Researcher: Which surface does the binder cover? The target is a PqqD family protein from Nocardiopsis, possibly just one domain of it, and the binder is an antibody Fv.

Target: MNMVAYIPSESVKFVLQQDGGMLLDLSNGHFYGLNPTSALLWNALIGGTDPEELTENLSAETGADPQIVKADVTRLVQDLCERGLLSPEGE

Starting design: VH: QVQLVQSGSELKKPGASVKVSCKASEYIFTIATINWVKQAPGQGFEWMGWIYTEEGVSTYAQGFTGRFVFSLDTSVSTAYLQISSLKAEDTATYYCANIGSFAKHYWGQGTTVTVSS VL: DVVMTQTPPSLPVNPGEPASISCRSSQSLNYGFFLESVHWYLQKPGQSPQLLIYKVSERFSGVPDRFSGSGSGTDFTLKISWVEAEDVGVYFCSQLSSSPLTFGGGTKLEIK

Predicted starting complex, target first:
């Protein structure tokens, strides 16, 4: 089973902010504000943490039900891909 | 702390060009985007677009994709708005601003361009 | 484009009274993972705009705590719990959650 890595779309830039971050989509001028948690999740995903590893890490840190965390992470990755912000490496 | 200092107000005839400068007190790349905003006399604000300072890539709002050009001169930490083929409807105060920086937020003092025959 | 409908367009207030200004967006700005990037500005006569509130409810540095913001989705509110003479000017909301950035039409706050 191959682990899936994600990369940001070529037009998407991350800008670190004092209290989180911002994604800029240079292709259409969209802004996306990120709170500190969302900024950490974004950087983990584009830094090579696959969704399964992210689920495990979040479940362990929070003590939350792994099934709920898995559903949340799956939904997050799907939403980012549907917005054109992320893609699986190799596409 | 960052200041954005704009060039002085301009009186122009229709058909002329104008170039508004916006000098940052810090290195321009610490100001991730420079936004340009138009305020016609007695009216609200209209976002014209922005330039991403690290790559010099501009995004223009609809309605500002022809006669309007954003640029940078990083050697003097200055952003520019150039408007060509000026029309009476271009009469406005133009602001440069770092709108997308939540913790630090900076507007220039504005440059009034008056286009009159 | 997201239209920000701001009300009222004019707001005469006695000193010491509260004030409330509303902005309604033409579509929801609640994107879940992303912040609702709604900002409030004050433009005093002859001056450039100054930021009061960012990200719906966060007071900008140096803004008195009598200013507060709230809302979610399509409905956003700026409140001044106690109006002072220095608060006179035109208030604008803006949204950065969708391109192009758009602004409300403004609310002129005046002392009666």
């Amino acid at each position: 089973m191959n682990m899936v890595a994600y990369i940001p779309s070529e037009s998407v830039k991350f800008v670190l902010q004092q209290d989180g971050g911002m994604l800029l989509d240079l292709s259409n001028g969209h802004f996306y504000g990120l709170n500190p948690t969302s900024a950490l999740l974004w950087n983990a995903l584009i830094g090579g943490t696959d969704p399964e590893e992210l689920t495990e890490n979040l479940s362990a840190e929070t003590g939350a039900d792994p099934q709920i965390v898995k559903a949340d992470v799956t939904r997050l990755v799907q939403d980012l891909c549907e917005r054109g912000l992320l893609s699986p490496e190799g596409e | 702390q960052v200041q954005l200092v704009q060039s002085g107000s301009e009186l122009k005839k229709p058909g002329a060009s104008v170039k508004v400068s916006c000098k940052a007190s810090e290195y321009i790349f610490t100001i991730a985007t420079i936004n340009w905003v138009k305020q016609a006399p007695g009216q609200g604000f209209e976002w014209m677009g922005w330039i991403y300072t690290e790559e010099g890539v501009s995004t223009y709002a609809q309605g500002f994709t022809g006669r309007f050009v954003f640029s940078l001169d990083t050697s003097v930490s200055t952003a520019y708005l150039q408007i060509s083929s000026l029309k009476a409807e271009d009469t406005a105060t133009y602001y440069c601003a770092n709108i997308g920086s939540f913790a630090k937020h900076y507007w220039g003092q504005g440059t009034t361009v008056t286009v009159s025959s | 484009d997201v239209v920000m409908t701001q009300t009222p367009p004019s707001l005469p207030v006695n000193p010491g009274e509260p004030a409330s200004i509303s902005c309604r967006s033409s579509q929801s700005l609640n994107y879940g993972f992303f912040l609702e990037s709604v900002h409030w500005y004050l433009q005093k006569p002859g001056q450039s705009p100054q930021l009061l509130i960012y990200k719906v409810s966060e007071r900008f540095s140096g803004v008195p705590d009598r200013f507060s913001g709230s809302g979610s989705g399509t409905d956003f509110t700026l409140k001044i719990s106690w109006v002072e003479a220095e608060d006179v000017g035109v208030y604008f909301c803006s949204q950065l959650s969708s391109s192009p950035l758009t602004f409300g039409g403004g609310t002129k706050l005046e002392i009666k």

Modeller: It covers a stretch of strands and loops, plus neighbouring helices. All structures and outcomes here are predictions and may differ from real binding. Numbering is sequential along each chain rather than by an antibody scheme. Binder residues are marked heavy or light, and unmarked ones belong to the target.

Initially, heavy Trp50 and heavy Tyr52 lie against Leu24 and Leu26. Light Phe33 and light Phe34, in CDR-L1, reach a hydrophobic patch around Leu34 and Leu80. Heavy Glu55 forms a salt bridge with Lys13, and light Lys55 with Asp19. Each mutant is built on the best design so far, the reference.

Researcher: Do heavy p.Trp50Tyr, heavy p.Phe102Leu and light p.Phe33Leu together sacrifice predicted binding strength?

Modeller: Yes, predicted strength is sacrificed. In the reference, heavy Trp50 covers Leu24, Leu26, Gly29 and Phe31, light Phe33 sits among Leu34, Leu41, Leu76 and Leu80, and heavy Phe102 grazes Gln17 and Asp19. Shrinking all three may remove too much hydrophobic surface, but the mutant cannot be placed reliably, so its contacts are unknown.

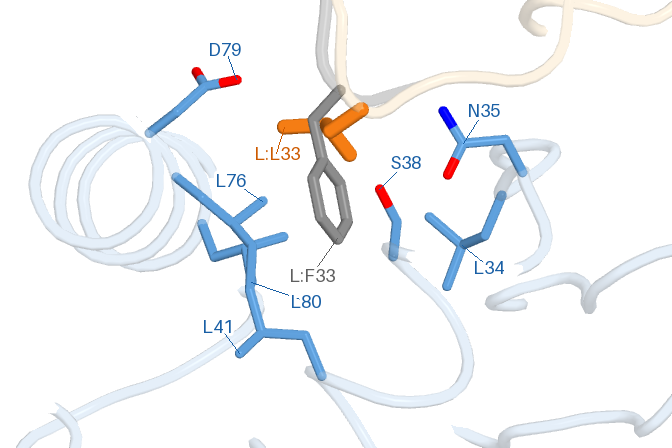
Light p.Phe33Leu near target Leu34, Leu76 and Leu80, with the old side chain gray, the new one orange and target residues blue. These views use one predicted model apiece and draw its polar contacts as dashes; the text counts only contacts that most of the models share.

Researcher: Will light p.Ser37Met let the binder engage the target more strongly?

Modeller: Yes, more strongly, by prediction. This CDR-L1 serine hardly reaches Gly33, whereas methionine rests against Met22, probably filling space over the strands with its long nonpolar side chain. Light Ser99 also gains a backbone hydrogen bond to His30, while light Phe33 leaves Leu41. This becomes the reference.

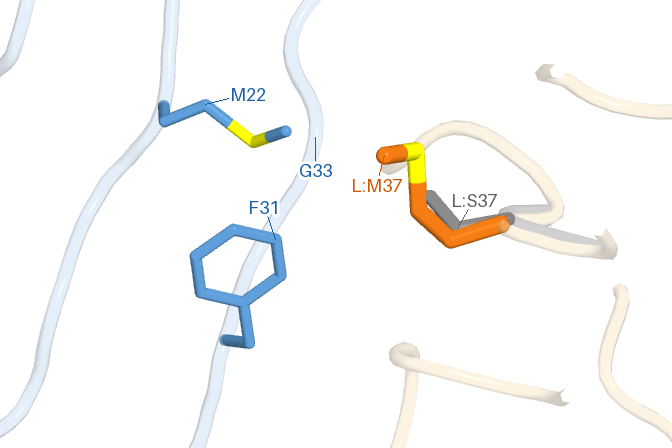
Light p.Ser37Met with target Met22, Phe31 and Gly33.

Researcher: I need a binder at least as good as the reference. Does heavy p.Gly100Ala with heavy p.Phe102His and light p.Ser98Arg clear that bar?

Modeller: No, it is predicted to fall short. In CDR-H3, heavy Ala100 meets Phe31 and heavy His102 hydrogen-bonds to Asp19, but both positions lose their backbone hydrogen bonds to Gln17, and the histidine leaves Met22. Light Arg98 finds no lasting partner where serine brushed His30. The new polar contact may not repay those losses.

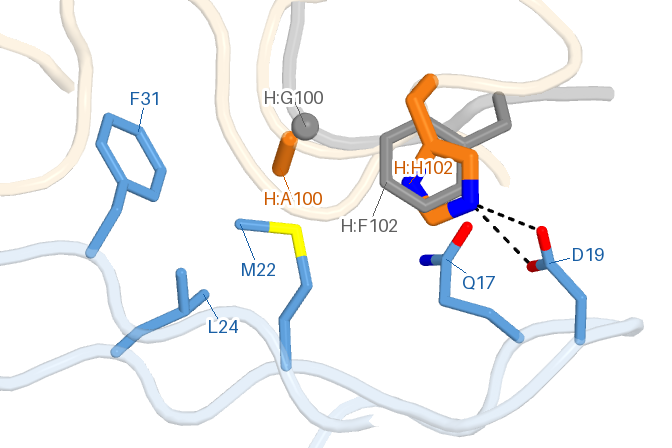
Heavy p.Phe102His and p.Gly100Ala with target Gln17, Asp19, Met22 and Phe31.

Researcher: How's binding affected by heavy p.Ser101Asn, heavy p.Lys104Leu and light p.Ser99Asn?

Modeller: Positively, in the prediction. Heavy Asn101 makes a backbone hydrogen bond to Gln17, which serine only skimmed. Light Asn99, in CDR-L3, keeps the bond to the Asn28 backbone and trades one with His30 for one with the Gly29 backbone. Heavy position 104 makes no steady contact either way. Heavy Trp50 also bonds to Gly29, while light Phe33 loses its bond to Ser38. Better pairing with exposed backbone may explain the gain, and all three substitutions carry forward.

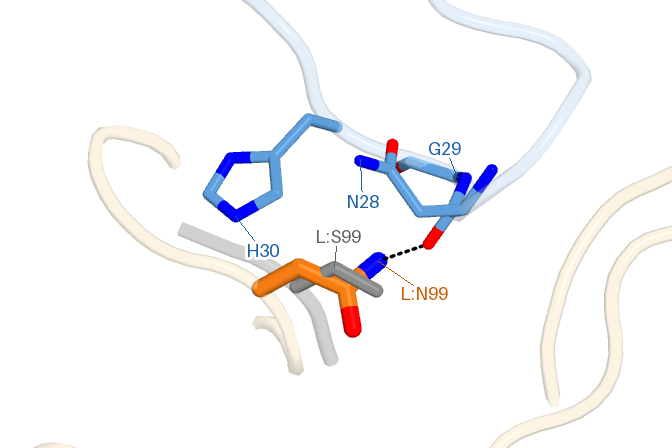
Light p.Ser99Asn with target Asn28, Gly29 and His30.

Researcher: Give me the expected outcome of heavy p.Asn35Gln, light p.Phe34Tyr and light p.Leu35Tyr.

Modeller: Binding is likely impaired relative to the reference. Light Tyr34 hydrogen-bonds to Asp79 but leaves Leu80. Light Tyr35 keeps the backbone pairing with Gly33 and reaches the Asp19 backbone, while heavy position 35 stays marginal to Phe31. Meanwhile heavy Phe102 loses its Gln17 bond and light Met37 leaves Phe31, so the larger side chains may unsettle their neighbours.

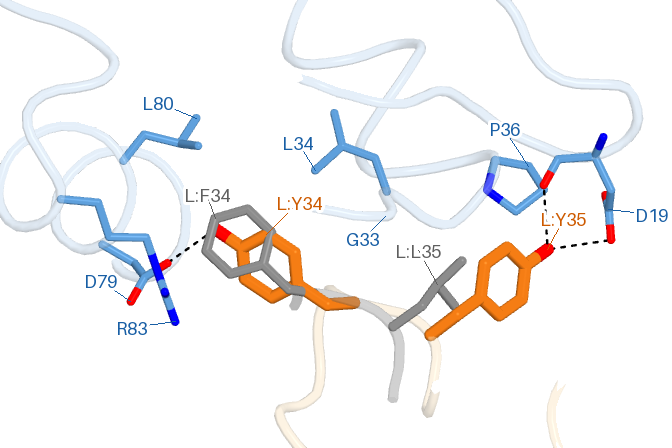
Light p.Phe34Tyr and p.Leu35Tyr with target Asp19, Gly33, Asp79 and Leu80.

Researcher: Is heavy p.Gly100Glu an improvement over the reference?

Modeller: No, predicted binding is on par. Glycine and glutamate both just graze Gln17, so the acid seems to be accommodated without finding a partner. The reference keeps glycine.

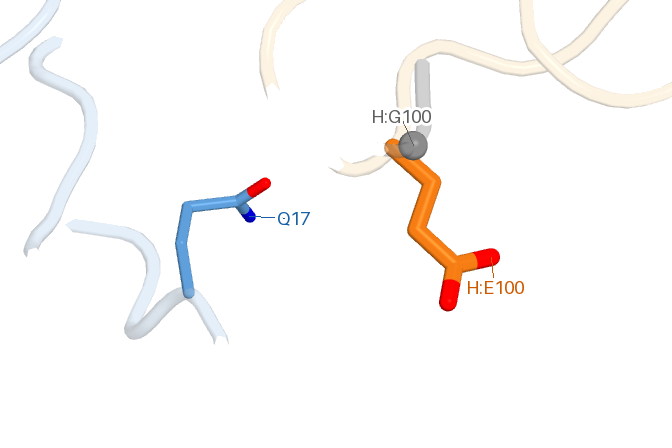
Heavy p.Gly100Glu with target Gln17.

Researcher: Do heavy p.Glu55Thr and heavy p.Thr59Asn cost any predicted strength?

Modeller: No, predicted strength improves. In CDR-H2, heavy Thr55 gives up the salt bridge with Lys13, and heavy Asn59 lies against Gly29 as threonine did. Elsewhere, hydrogen bonds to Gly29 and Asn28 drop out, as does heavy Val57's contact with Leu26. The contacts don't explain the gain, though the salt bridge appears dispensable. Both substitutions join the reference.

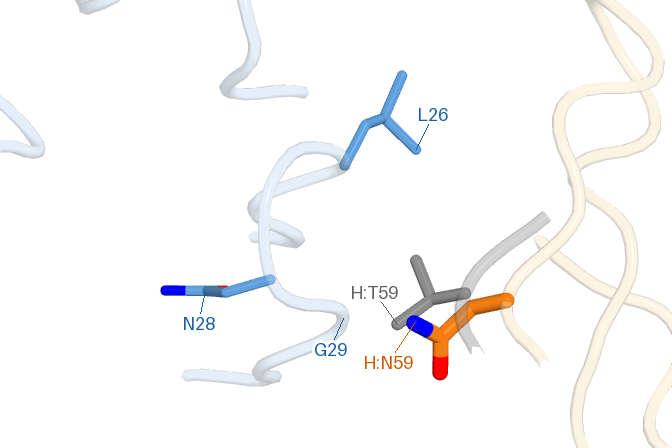
Heavy p.Thr59Asn with target Leu26, Asn28 and Gly29.

Researcher: Will light p.Asn30Leu, p.Ser97Asn and p.Leu101Val make the binder engage more strongly?

Modeller: Yes, stronger engagement is expected. Light position 30 stays off the target, light Asn97 brushes His30 and Phe31 as serine did, and light Val101 loses leucine's faint contact with Phe31. No new contact accounts for this, although an effect on loop shape is possible. All three are kept.

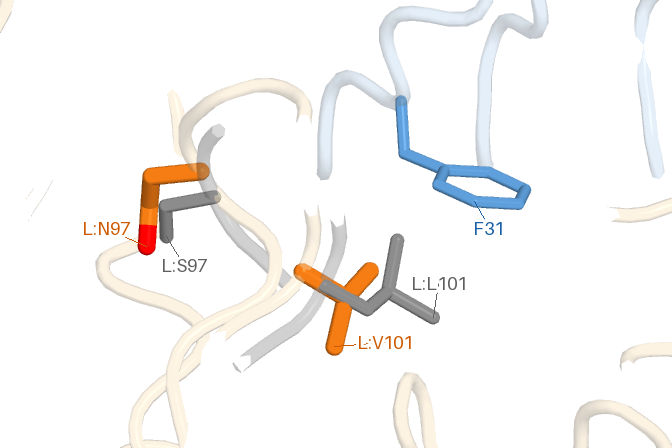
Light p.Ser97Asn and p.Leu101Val with target Phe31.

Researcher: Does light p.Tyr31Leu with light p.Leu96Val at least match the reference?

Modeller: No, it comes up short in the prediction. Light Tyr31 hydrogen-bonds to Glu82 and leans on Arg83. Leucine keeps Arg83 and adds Tyr32, but has no hydroxyl for Glu82. Light Val96 meets Phe31 more fully, yet light Phe33 loses a backbone bond to Asp79 and light Phe34 leaves Leu85. A looser hold on the helix is a plausible cause.

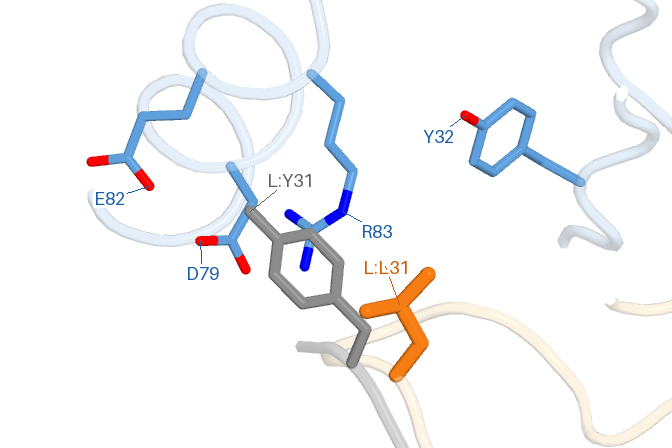
Light p.Tyr31Leu with target Tyr32, Glu82 and Arg83.

Researcher: What does light p.Phe33His do to binding?

Modeller: Very little, as modelled. By now light Phe33 lies against Asp72, Arg75 and Leu76, with its backbone bonded to Asp79. Histidine leaves Asp72, keeps the rest and adds a side-chain bond to Asp79. This partly charged helix face seems to accept either ring, and phenylalanine stays.

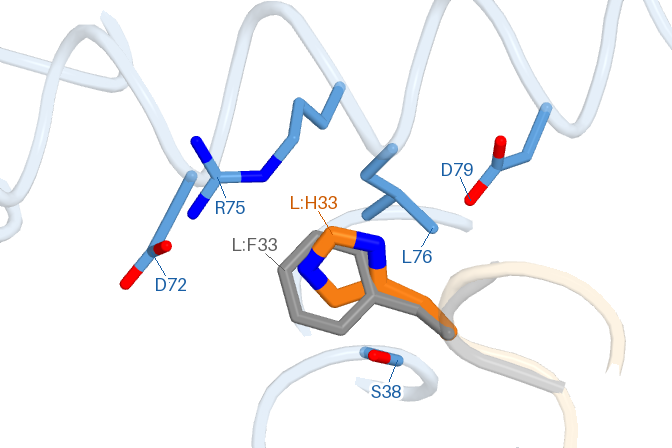
Light p.Phe33His with target Asp72, Arg75, Leu76 and Asp79.

Researcher: What is the expected outcome of light p.Tyr31Phe, p.Gly32Phe and p.Phe33Lys?

Modeller: Likely weaker binding than the reference. Light Phe31 keeps Arg83 but loses the Glu82 bond. Light Phe32, replacing a glycine that grazed Asp79, takes over the patch on Asp72, Arg75 and Leu76. Light Lys33 forms a salt bridge with Asp72 but loses the Asp79 backbone bond, and light Phe34 leaves Leu85. The salt bridge apparently cannot make up for the rearrangement.

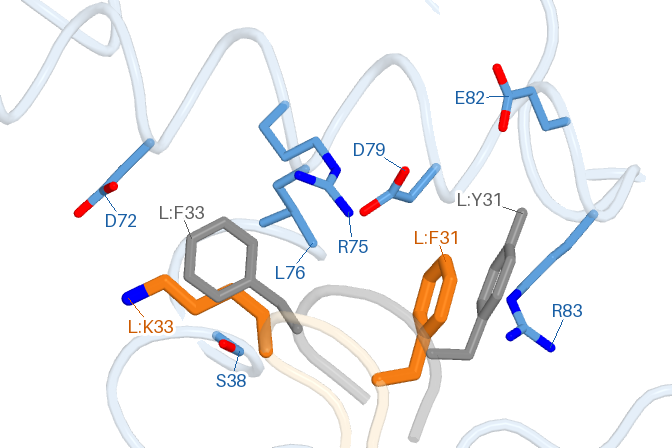
Light p.Phe33Lys and p.Tyr31Phe with target Asp72, Asp79, Glu82 and Arg83.

Researcher: Does heavy p.Tyr52Leu improve on the reference?

Modeller: No, the two are predicted to be level. Leucine retains Lys13 and Leu26 but loses Leu24, while heavy Glu54 picks up a salt bridge with Lys13. These changes may offset each other, so the ring seems optional. The reference keeps tyrosine.

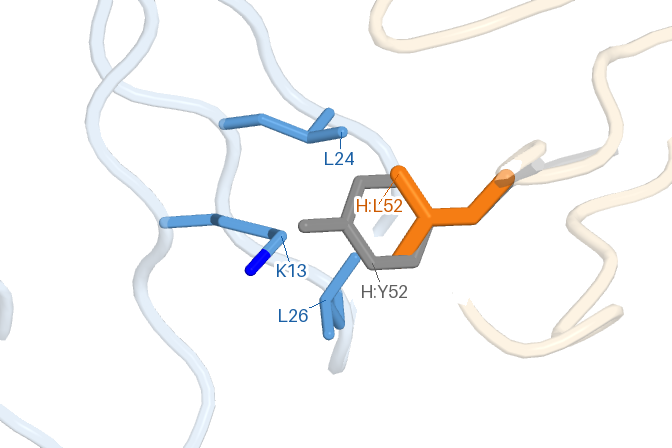
Heavy p.Tyr52Leu with target Lys13, Leu24 and Leu26.

Researcher: Does light p.Tyr54Val give up predicted strength?

Modeller: No, predicted strength is preserved. This framework tyrosine only skims Asp19, and valine makes no steady contact. Light Glu58 comes near the like-charged Asp19 without evident cost. The position looks peripheral, and the reference is unchanged.

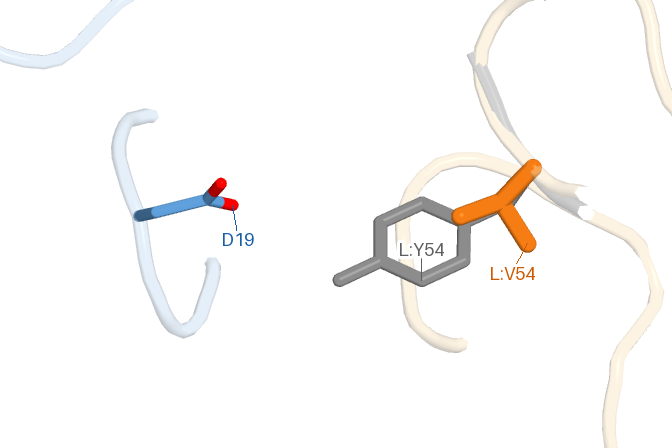
Light p.Tyr54Val with target Asp19.

Researcher: Will heavy p.Ile99Tyr with light p.Phe33Trp engage the target more strongly?

Modeller: No, far less strongly, by prediction. Heavy Tyr99 contacts Met22 and Phe31 as isoleucine did. Light Trp33 keeps Asp72 and Leu76 but loses Arg75 and the Asp79 bond. Heavy Phe102 also leaves Met22, light Phe34 leaves Arg83, and light Asn99 trades packing on Gly29 for a bond to Asn28. Such scattered losses suggest crowding, though either substitution could be responsible.

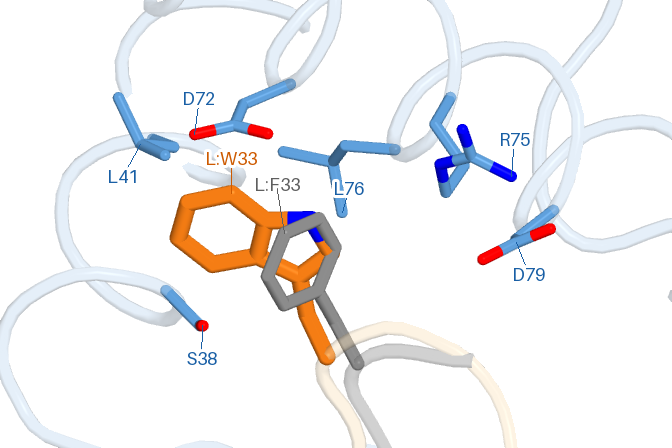
Light p.Phe33Trp with target Asp72, Arg75, Leu76 and Asp79.

Researcher: Is the mutant with heavy p.Tyr52Arg, heavy p.Phe102Asn and light p.Leu96Ile at least as good as the reference?

Modeller: No, it is predicted to fall far short. Heavy Phe102 spreads over Gln17, Asp19, Gly20, Gly21, Met22 and Gly33, whereas asparagine holds only Gln17. Heavy Arg52 loses Leu24 and puts a positive charge beside Lys13. Light Ile96 meets Phe31 more fully. Losing the ring over that glycine-rich surface is a likely contributor, but its share cannot be separated.

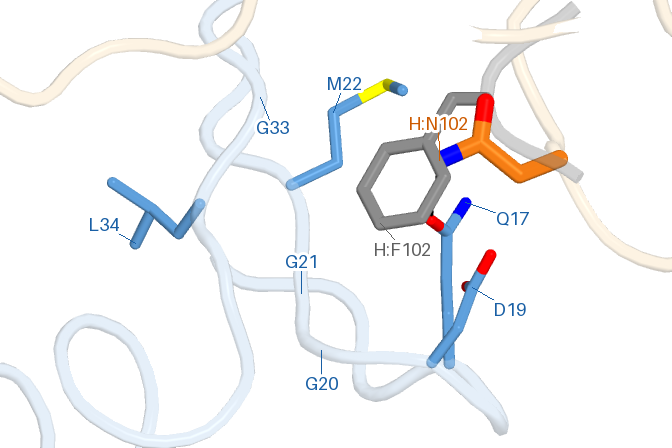
Heavy p.Phe102Asn with target Gln17, Asp19, Gly20, Gly21, Met22 and Gly33.

Researcher: How's binding affected by heavy p.Gly100Asn, light p.Tyr31Phe and light p.Phe34Trp?

Modeller: Negatively, as computed. Heavy Asn100, like glycine, hardly meets Gln17. Light Phe31 loses the Glu82 bond and most of its Arg83 contact. Light Trp34 stays in the hydrophobic patch, adding Leu23 and a bond to Asp79, but light Phe33 loses its own Asp79 bond. New backbone bonds from heavy Asn59 to Leu26 and Gly29 apparently don't offset the disturbance along the helix.

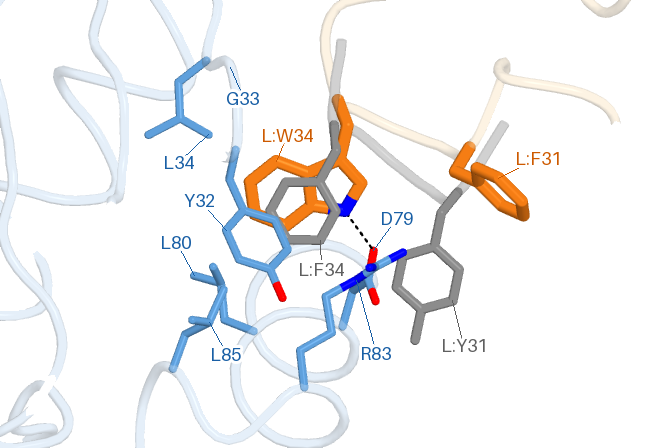
Light p.Phe34Trp and p.Tyr31Phe with target Tyr32, Asp79, Leu80 and Arg83.

Researcher: Which design is best overall?

Modeller: The one carrying heavy p.Glu55Thr, p.Thr59Asn, p.Ser101Asn and p.Lys104Leu, with light p.Asn30Leu, p.Ser37Met, p.Ser97Asn, p.Ser99Asn and p.Leu101Val. It is predicted to bind far better than the start, with a confidently modelled interface.

Final design: VH: QVQLVQSGSELKKPGASVKVSCKASEYIFTIATINWVKQAPGQGFEWMGWIYTETGVSNYAQGFTGRFVFSLDTSVSTAYLQISSLKAEDTATYYCANIGNFALHYWGQGTTVTVSS VL: DVVMTQTPPSLPVNPGEPASISCRSSQSLLYGFFLEMVHWYLQKPGQSPQLLIYKVSERFSGVPDRFSGSGSGTDFTLKISWVEAEDVGVYFCSQLNSNPVTFGGGTKLEIK

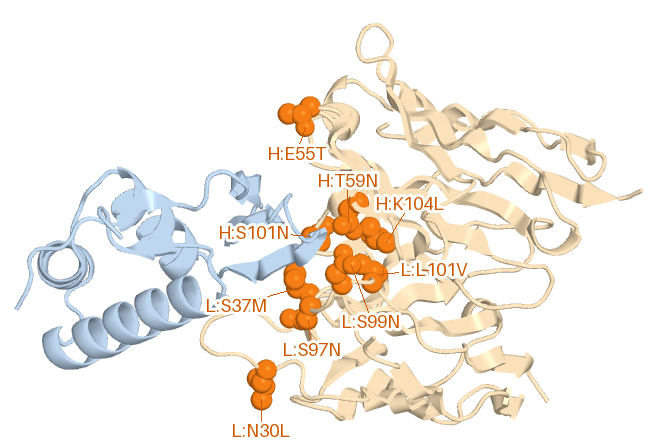
The final complex, with the target pale blue, the binder pale orange and side chains that differ from the start as orange spheres.

Researcher: So what does this target want from a binder?

Modeller: The predictions favor nonpolar cover over the strands: heavy Trp50 on Leu24, Leu26 and Phe31, heavy Ile99 and light Met37 on Met22 and Phe31, and heavy Phe102 across the glycine-rich stretch. Only the methionine's benefit is isolated by a single substitution.

Along the helix, they favor tyrosine at light 31 for Glu82, phenylalanine or histidine at light 33, and phenylalanine at light 34 against Leu34, Leu80 and Leu85. Backbone hydrogen bonds complete the interface, from heavy Asn101 to Gln17, light Leu35 to Gly33 and light Asn99 to Gly29, alongside the salt bridge from light Lys55 to Asp19. Heavy positions 52 and 100 and light 54 tolerate some change.

The predictions discourage removing light Tyr31's hydroxyl, replacing heavy Phe102, enlarging heavy Ile99 or the rings at light 33 and 34, and trading packing for an extra polar contact. Those warnings all come from combined substitutions, so the blame on any one is an inference.